# Design review: a minibinder for a malvid TF-B3 domain-containing protein

Target, a TF-B3 domain-containing protein from malvids: MKMISKLLTNTDVEKSLLVPSSSLGVLPFEEGHFFNINVIDKVGKAWSFPCFIQQSEGIESSVVSVGWLKFLCDRDVRVGDMVFLHQESMDDDSTGTGAQLKIEVKRKIRLLGEDIWAAVE

Starting minibinder, 89 residues: NLMNVDKAERSLREIMKGLPRMTEDEVENIITMVGVPQWVVREKLRNPGGFSEEQIRKLRRLLRFLGRQDRILRKQARKLERERKARNQ

The predicted pose of the binder on its target:
Amino acid sequence: MKMISKLLTNTDVEKSLLVPSSSLGVLPFEEGHFFNINVIDKVGKAWSFPCFIQQSEGIESSVVSVGWLKFLCDRDVRVGDMVFLHQESMDDDSTGTGAQLKIEVKRKIRLLGEDIWAAVE
Amino acid sequence: NLMNVDKAERSLREIMKGLPRMTEDEVENIITMVGVPQWVVREKLRNPGGFSEEQIRKLRRLLRFLGRQDRILRKQARKLERERKARNQ
């Protein structure tokens, strides 16, 4: 199981989530490729996010822009929240993918003088 | 390496084939995502040094194509919004 975490920046919240292509299990594509990913959130809702591949200068791996703003609005996600992307192994169904992408968001809150990461629901 | 204009156009066309079956949320996500390559192309055209005339022509073509897709998507989003509001009235 892969688990990727990112502290959300202004760009992630105002434009699109930027992640390495390897984080999504996507085969390397040339810059300029649009595709969809399917993710399941913590409450079981399925989302289809459009993606666009960009090349990072001087780096071999691609960066993917993930169009997720409607998810952000629906879940009231903010700059400084942390997103988690999980690739989970699925059963051996006929699709042959074996992987399901799950998304979670947590927010830092102060409780009794301590900072903790609580689920955003 | 430079953006592959032909691939961008083809892959977005494939996504757009699903437009009639998309939810309002899906359409709005695509609208936002189309803005990313629009911004990228506009930046390349502001600083065109090093691009051939053919490359510049392809980038301008892509920008026009993206603009057309954006208009189509926004029309569909308004349609879906109206249908949703009518159901809630």

The site centres on target strands carrying the nonpolar side chains F34, P50 and F52, bordered by the charged E30, E31, K15 and K70. Binder helix 1 runs along target G32 to F35, while helix 2 crosses target P50 and F52 and reaches the stretch from S65 to K70. All structures and binding outcomes here are computed, not measured.

## 1. I15P/I30L

In the starting design, binder I15 in helix 1 rests on target F34 and F35, and binder I30 in helix 2 on target P50. Following I15P/I30L, the binder is predicted to bind less tightly. No reliable pose emerges. Proline probably disrupts helix 1, though this step does not separate the substitutions.

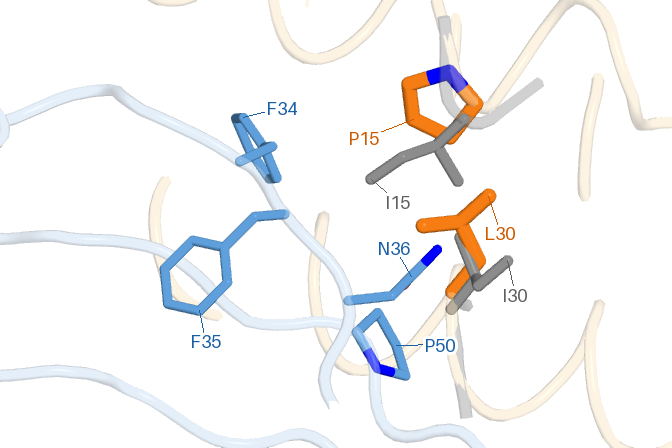
I15P/I30L near target F34, F35 and P50, with old side chains gray, new ones orange and target residues blue. The close-ups each come from a single predicted structure, whose polar contacts are dashed; only those that persist from model to model count as bonds in the text.

## 2. E26G/E28R

In helix 2, binder E26 grazes target S48 and binder E28 lies against target K70. I'd call E26G/E28R a predicted loser for binding. The model cannot place it with confidence. Glycine may loosen the helix, and arginine may repel target K70.

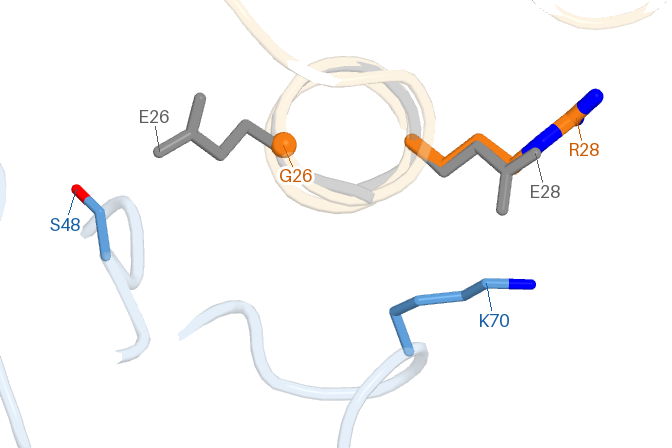
E26G/E28R laid onto the earlier pose, beside target S48 and K70.

## 3. M33V

Binder M33, in helix 2, spans target F34, P50 to F52 and S65 to G67. The M33V variant looks like a far better binder in the model and replaces the start as the current lead.

Valine keeps the contacts with target F34 and P50 to F52 but gives up S65 to G67. Binder L66 now reaches target F34, while binder M3 and N4 lose contacts with target E31 and E30. A compact nonpolar side chain probably lets the helices settle better on the strands.

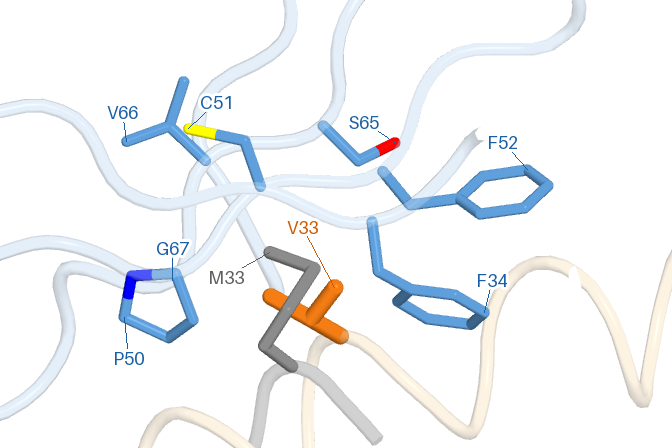
M33V among target F34, P50 to F52 and S65 to G67.

## 4. N4L/A8H

Binder N4, in the opening loop, has no steady partner in the current lead, and A8 in helix 1 only brushes target H33 and F34. With N4L/A8H, binding is expected to be far weaker. There is no dependable pose. Histidine may be too bulky where helix 1 approaches the target.

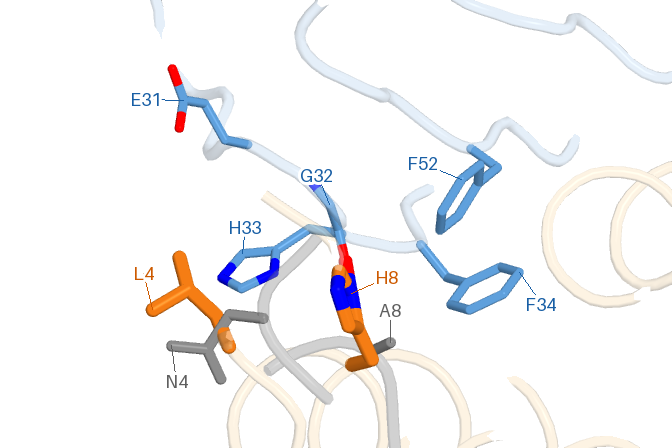
N4L/A8H near target E31 to F34 and F52.

## 5. T32S

Binder T32, in helix 2, sits against target K15 and L69. I'd call T32S neutral for predicted binding, and threonine stays. Serine only skims target K15, G67 and L69, and binder E28 leaves target K70, suggesting that this packing contributes little.

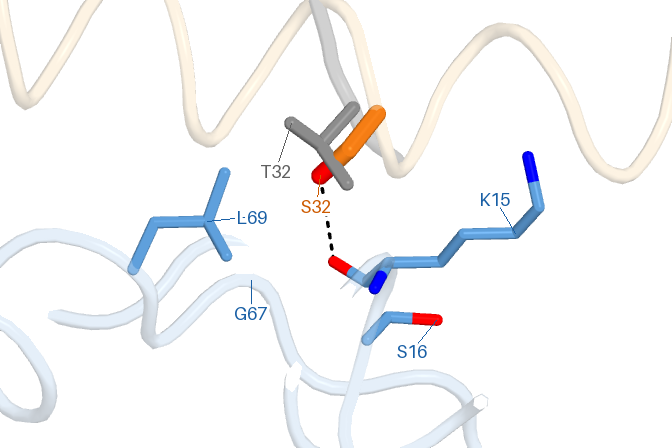
T32S beside target K15, G67 and L69.

## 6. L66K

Binder L66 reaches from helix 3 to target F34. The L66K variant is modelled as a far worse binder than the current lead. Its placement becomes uncertain. Lysine likely brings a charge into the nonpolar cluster around target F34, and may also unsettle the binder's own core.

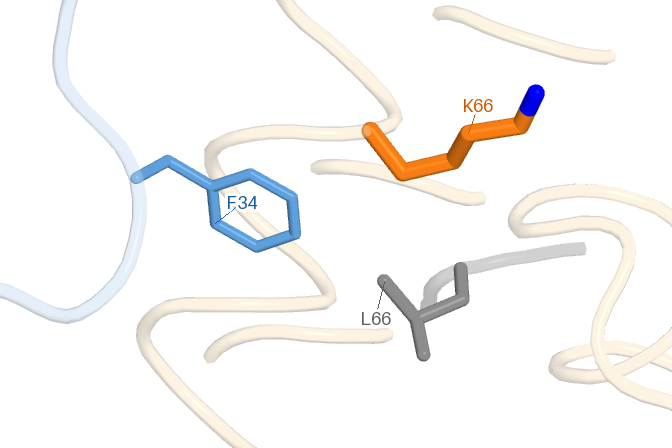
L66K laid onto the earlier pose, beside target F34.

## 7. N4M/A8F

Binder N4 still lacks a steady contact, and A8 lightly touches target H33 and F34. Following N4M/A8F, the binder is predicted to bind far less tightly. Again no trustworthy pose results. Crowding by a ring at position 8 would fit both this and step 4, but both also remove N4.

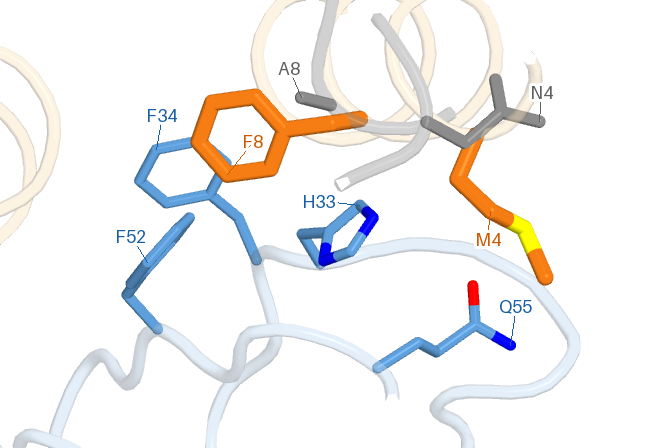
N4M/A8F laid onto the earlier pose, near target H33, F34 and F52.

## 8. K7L/I30L

Binder K7, in helix 1, leans on target H33, and binder I30 on target P50. I'd call K7L/I30L a predicted winner, and it becomes the current lead, retaining M33V.

L7 covers target E30, G32 and H33, and L30 keeps the contact with target P50. Binder N4 hydrogen-bonds to target E30 and the E31 backbone. Better seating of the opening loop may explain the gain, but neither substitution is isolated. The result also points to proline as the problem in step 1.

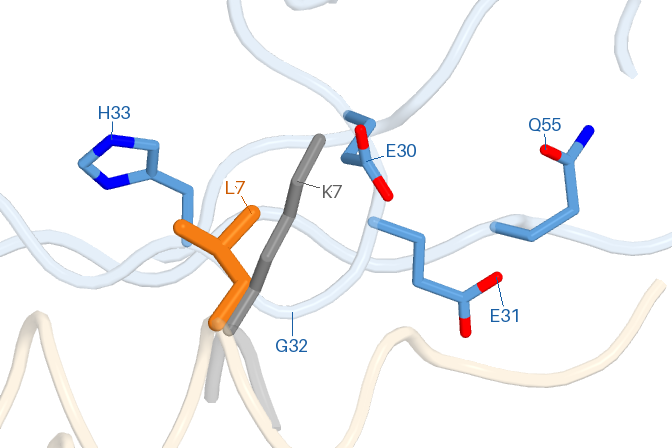
K7L beside target E30 to H33.

## 9. L7E/P37A

Binder L7 contacts target E30, G32 and H33, while binder P37 in helix 2 meets target F34 and F52. In the model, L7E/P37A looks like neither a better nor a worse binder, and it is not kept.

E7 hydrogen-bonds to target H33, and A37 retains both aromatic partners. Binder V40 reaches target Q54, and binder K44 forms a salt bridge with target E31. Position 7 apparently accepts a polar contact in place of a nonpolar one.

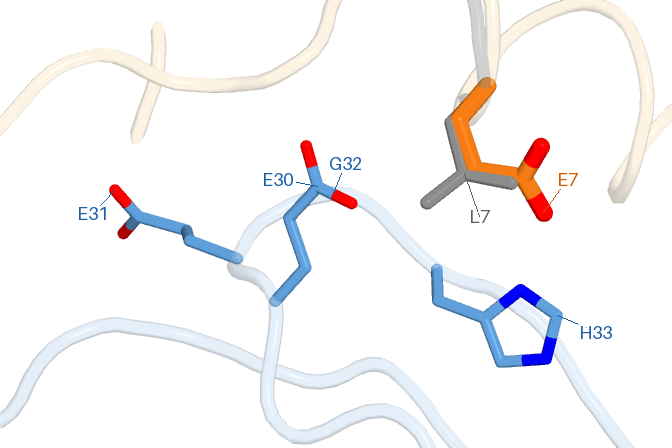
L7E beside target E30 to H33.

## 10. N29Y/P37L

Binder N29, in helix 2, nestles against target P50, G67 and W68 and hydrogen-bonds to the backbone of G67 and L69. Binder P37 touches target F34 and F52. With N29Y/P37L, far weaker binding is expected.

The pose shifts. Y29 hydrogen-bonds instead to target S65 and the F52 backbone, L37 adds target G32, and binder N4 loses its bond to target E31. The larger side chains probably push the binder out of its favored seat.

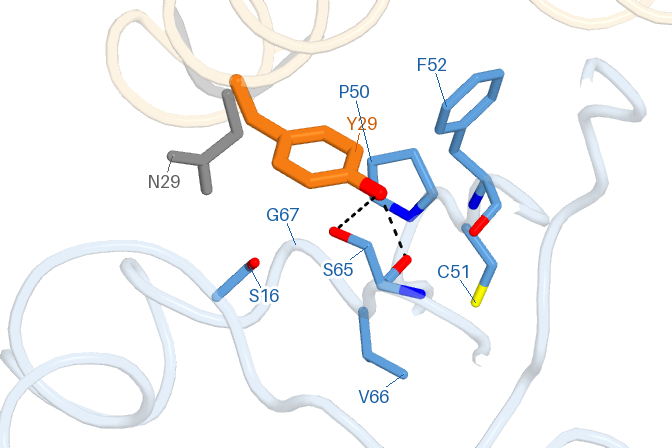
N29Y near target P50, F52, S65 and G67, with the old binder laid onto the new pose.

## 11. L12F/N29V

Binder L12, in helix 1, lies on target F34, and binder N29 bonds to the target backbone at G67 and L69. I'd call L12F/N29V a heavy loser for predicted binding.

F12 still meets target F34. V29 touches target P50, G67 and K70, but its side chain cannot hydrogen-bond. That loss is a likely cause, although the bulk of F12 may contribute.

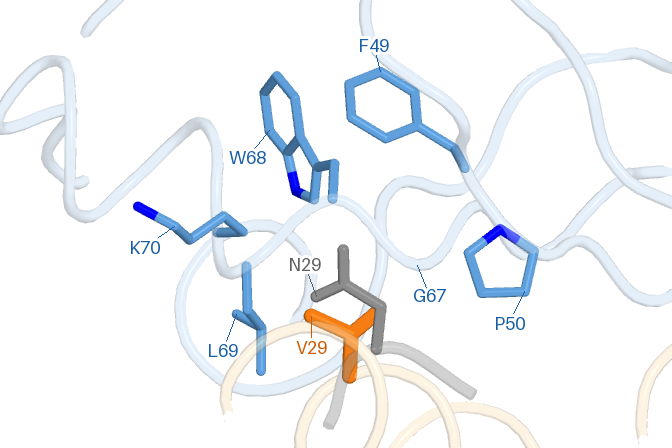
N29V beside target P50 and G67 to K70.

## 12. N4Y/N29F

Both binder asparagines make hydrogen bonds, N4 with target E30 and E31, and N29 with target G67 and L69. The N4Y/N29F variant is computed to be a far worse binder than the current lead. No convincing pose is found. Every replacement of N29 fits a need for its small amide, though each comes with another substitution.

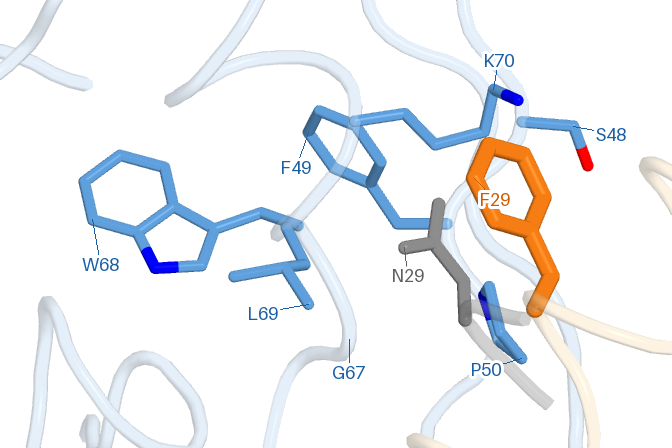
N29F near target S48 to P50 and G67 to K70.

## 13. P37A

Binder P37, against target F34 and F52, now changes alone. Following P37A, the binder is predicted to bind about as tightly as the current lead, which stands.

Alanine keeps both partners, and the binder V40 and K44 contacts of step 9 return. Binder M3 loses target F52, and binder L7 and A8 lose contacts with target G32, so gains and losses may cancel.

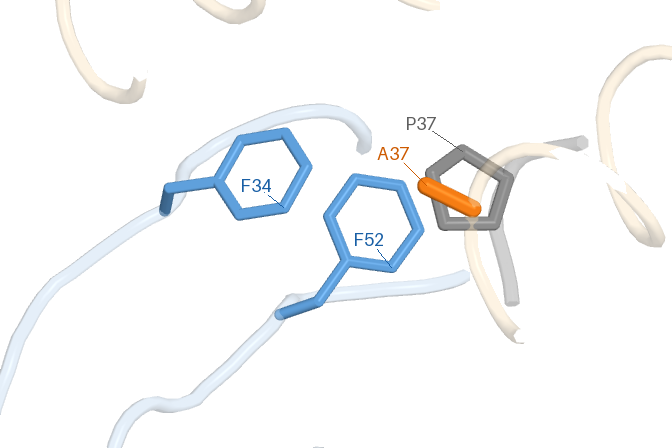
P37A beside target F34 and F52.

## 14. L12M

Binder L12 presses on target F34. I'd call L12M neutral for modelled binding, and leucine stays. Methionine makes the same contact, probably because it is flexible, nonpolar and similar in size.

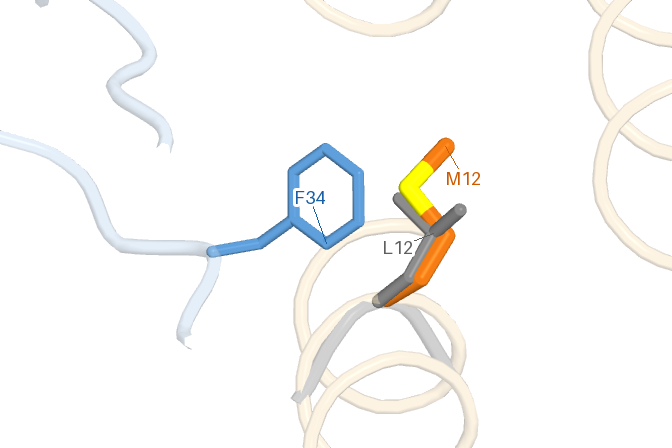
L12M beside target F34.

## 15. L7I

Binder L7 covers target E30, G32 and H33. The L7I variant is predicted to bind neither better nor worse, and is not kept. Isoleucine retains target E30 and H33, and binder S11 also reaches H33. The exact shape at position 7 seems to matter little.

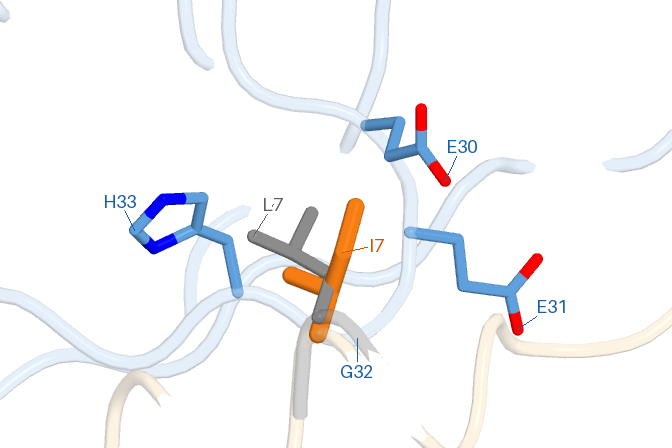
L7I beside target E30 to H33.

## 16. A8L/V36L

Binder A8 sits against target G32, with a hydrogen bond between their backbones. Binder V36, in helix 2, touches target F52 and S65. Following A8L/V36L, binding is expected to be far weaker.

L8 extends to target F34 and F52 but loses the backbone bond, and L36 only grazes target S16, Q54 and S65. Binder N4 loses its bond to target E31, and binder L66 leaves target F34. Bulk at position 8 may wedge the surfaces apart, consistent with steps 4 and 7, though V36L could share the blame.

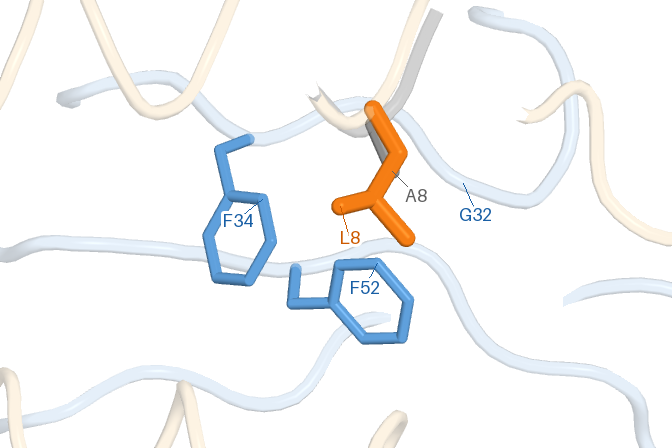
A8L beside target G32, F34 and F52.

## 17. P37A/W39D

Binder P37 contacts target F34 and F52, while binder W39, further along helix 2, has no steady partner. I'd call P37A/W39D a winner for predicted binding, and both substitutions join the current lead.

D39 forms a salt bridge with target K15, and A37 keeps the aromatic contacts. Binder V36 trades target F52 for K15, and binder V40 meets target F52 and Q54. Since P37A alone is neutral, the gain likely comes from W39D and its charge pairing, though it may depend on having A37.

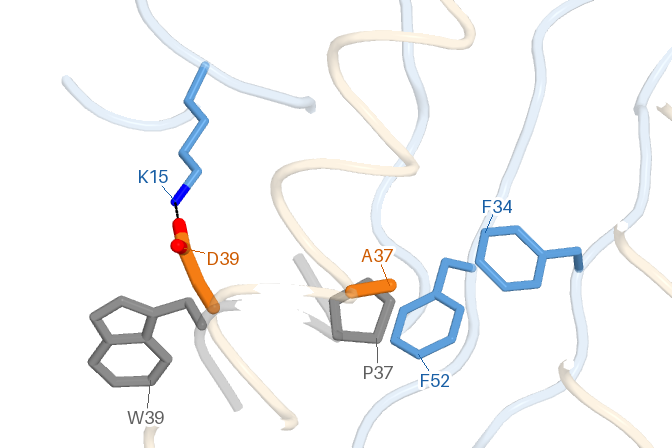
P37A/W39D beside target K15, F34 and F52.

## The best design and what the target wants

The best design carries K7L/I30L/M33V/P37A/W39D. It is predicted to bind far better than the start, with a confidently modelled interface.

Final sequence: NLMNVDLAERSLREIMKGLPRMTEDEVENLITVVGVAQDVVREKLRNPGGFSEEQIRKLRRLLRFLGRQDRILRKQARKLERERKARNQ

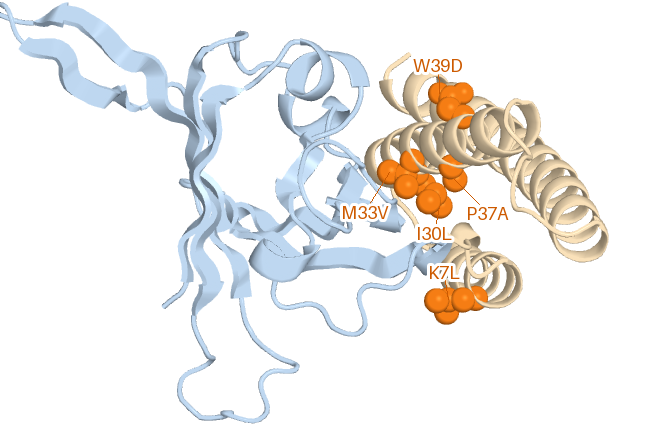
The final complex, with the target pale blue, the binder pale orange and side chains that differ from the start as orange spheres.

The predictions favor close nonpolar packing over target F34, P50 and F52. Binder V33 sits at the centre, where valine does far better than methionine, supported by L12, I15, L30, A37 and L66. Polar contacts hold the edges: binder N29 with the target backbone at G67, L69 and K70, and binder N4 with target E30 and E31. Salt bridges join binder E28, D39 and K44 to target K70, K15 and E31, respectively.

Binder positions 7, 12, 32 and 37 tolerate modest changes, but lysine at 66 is strongly disfavored. On the less certain evidence of paired substitutions, the predictions also favor keeping position 8 small and both N4 and N29 intact, and avoiding proline at 15 and the E26G/E28R pair.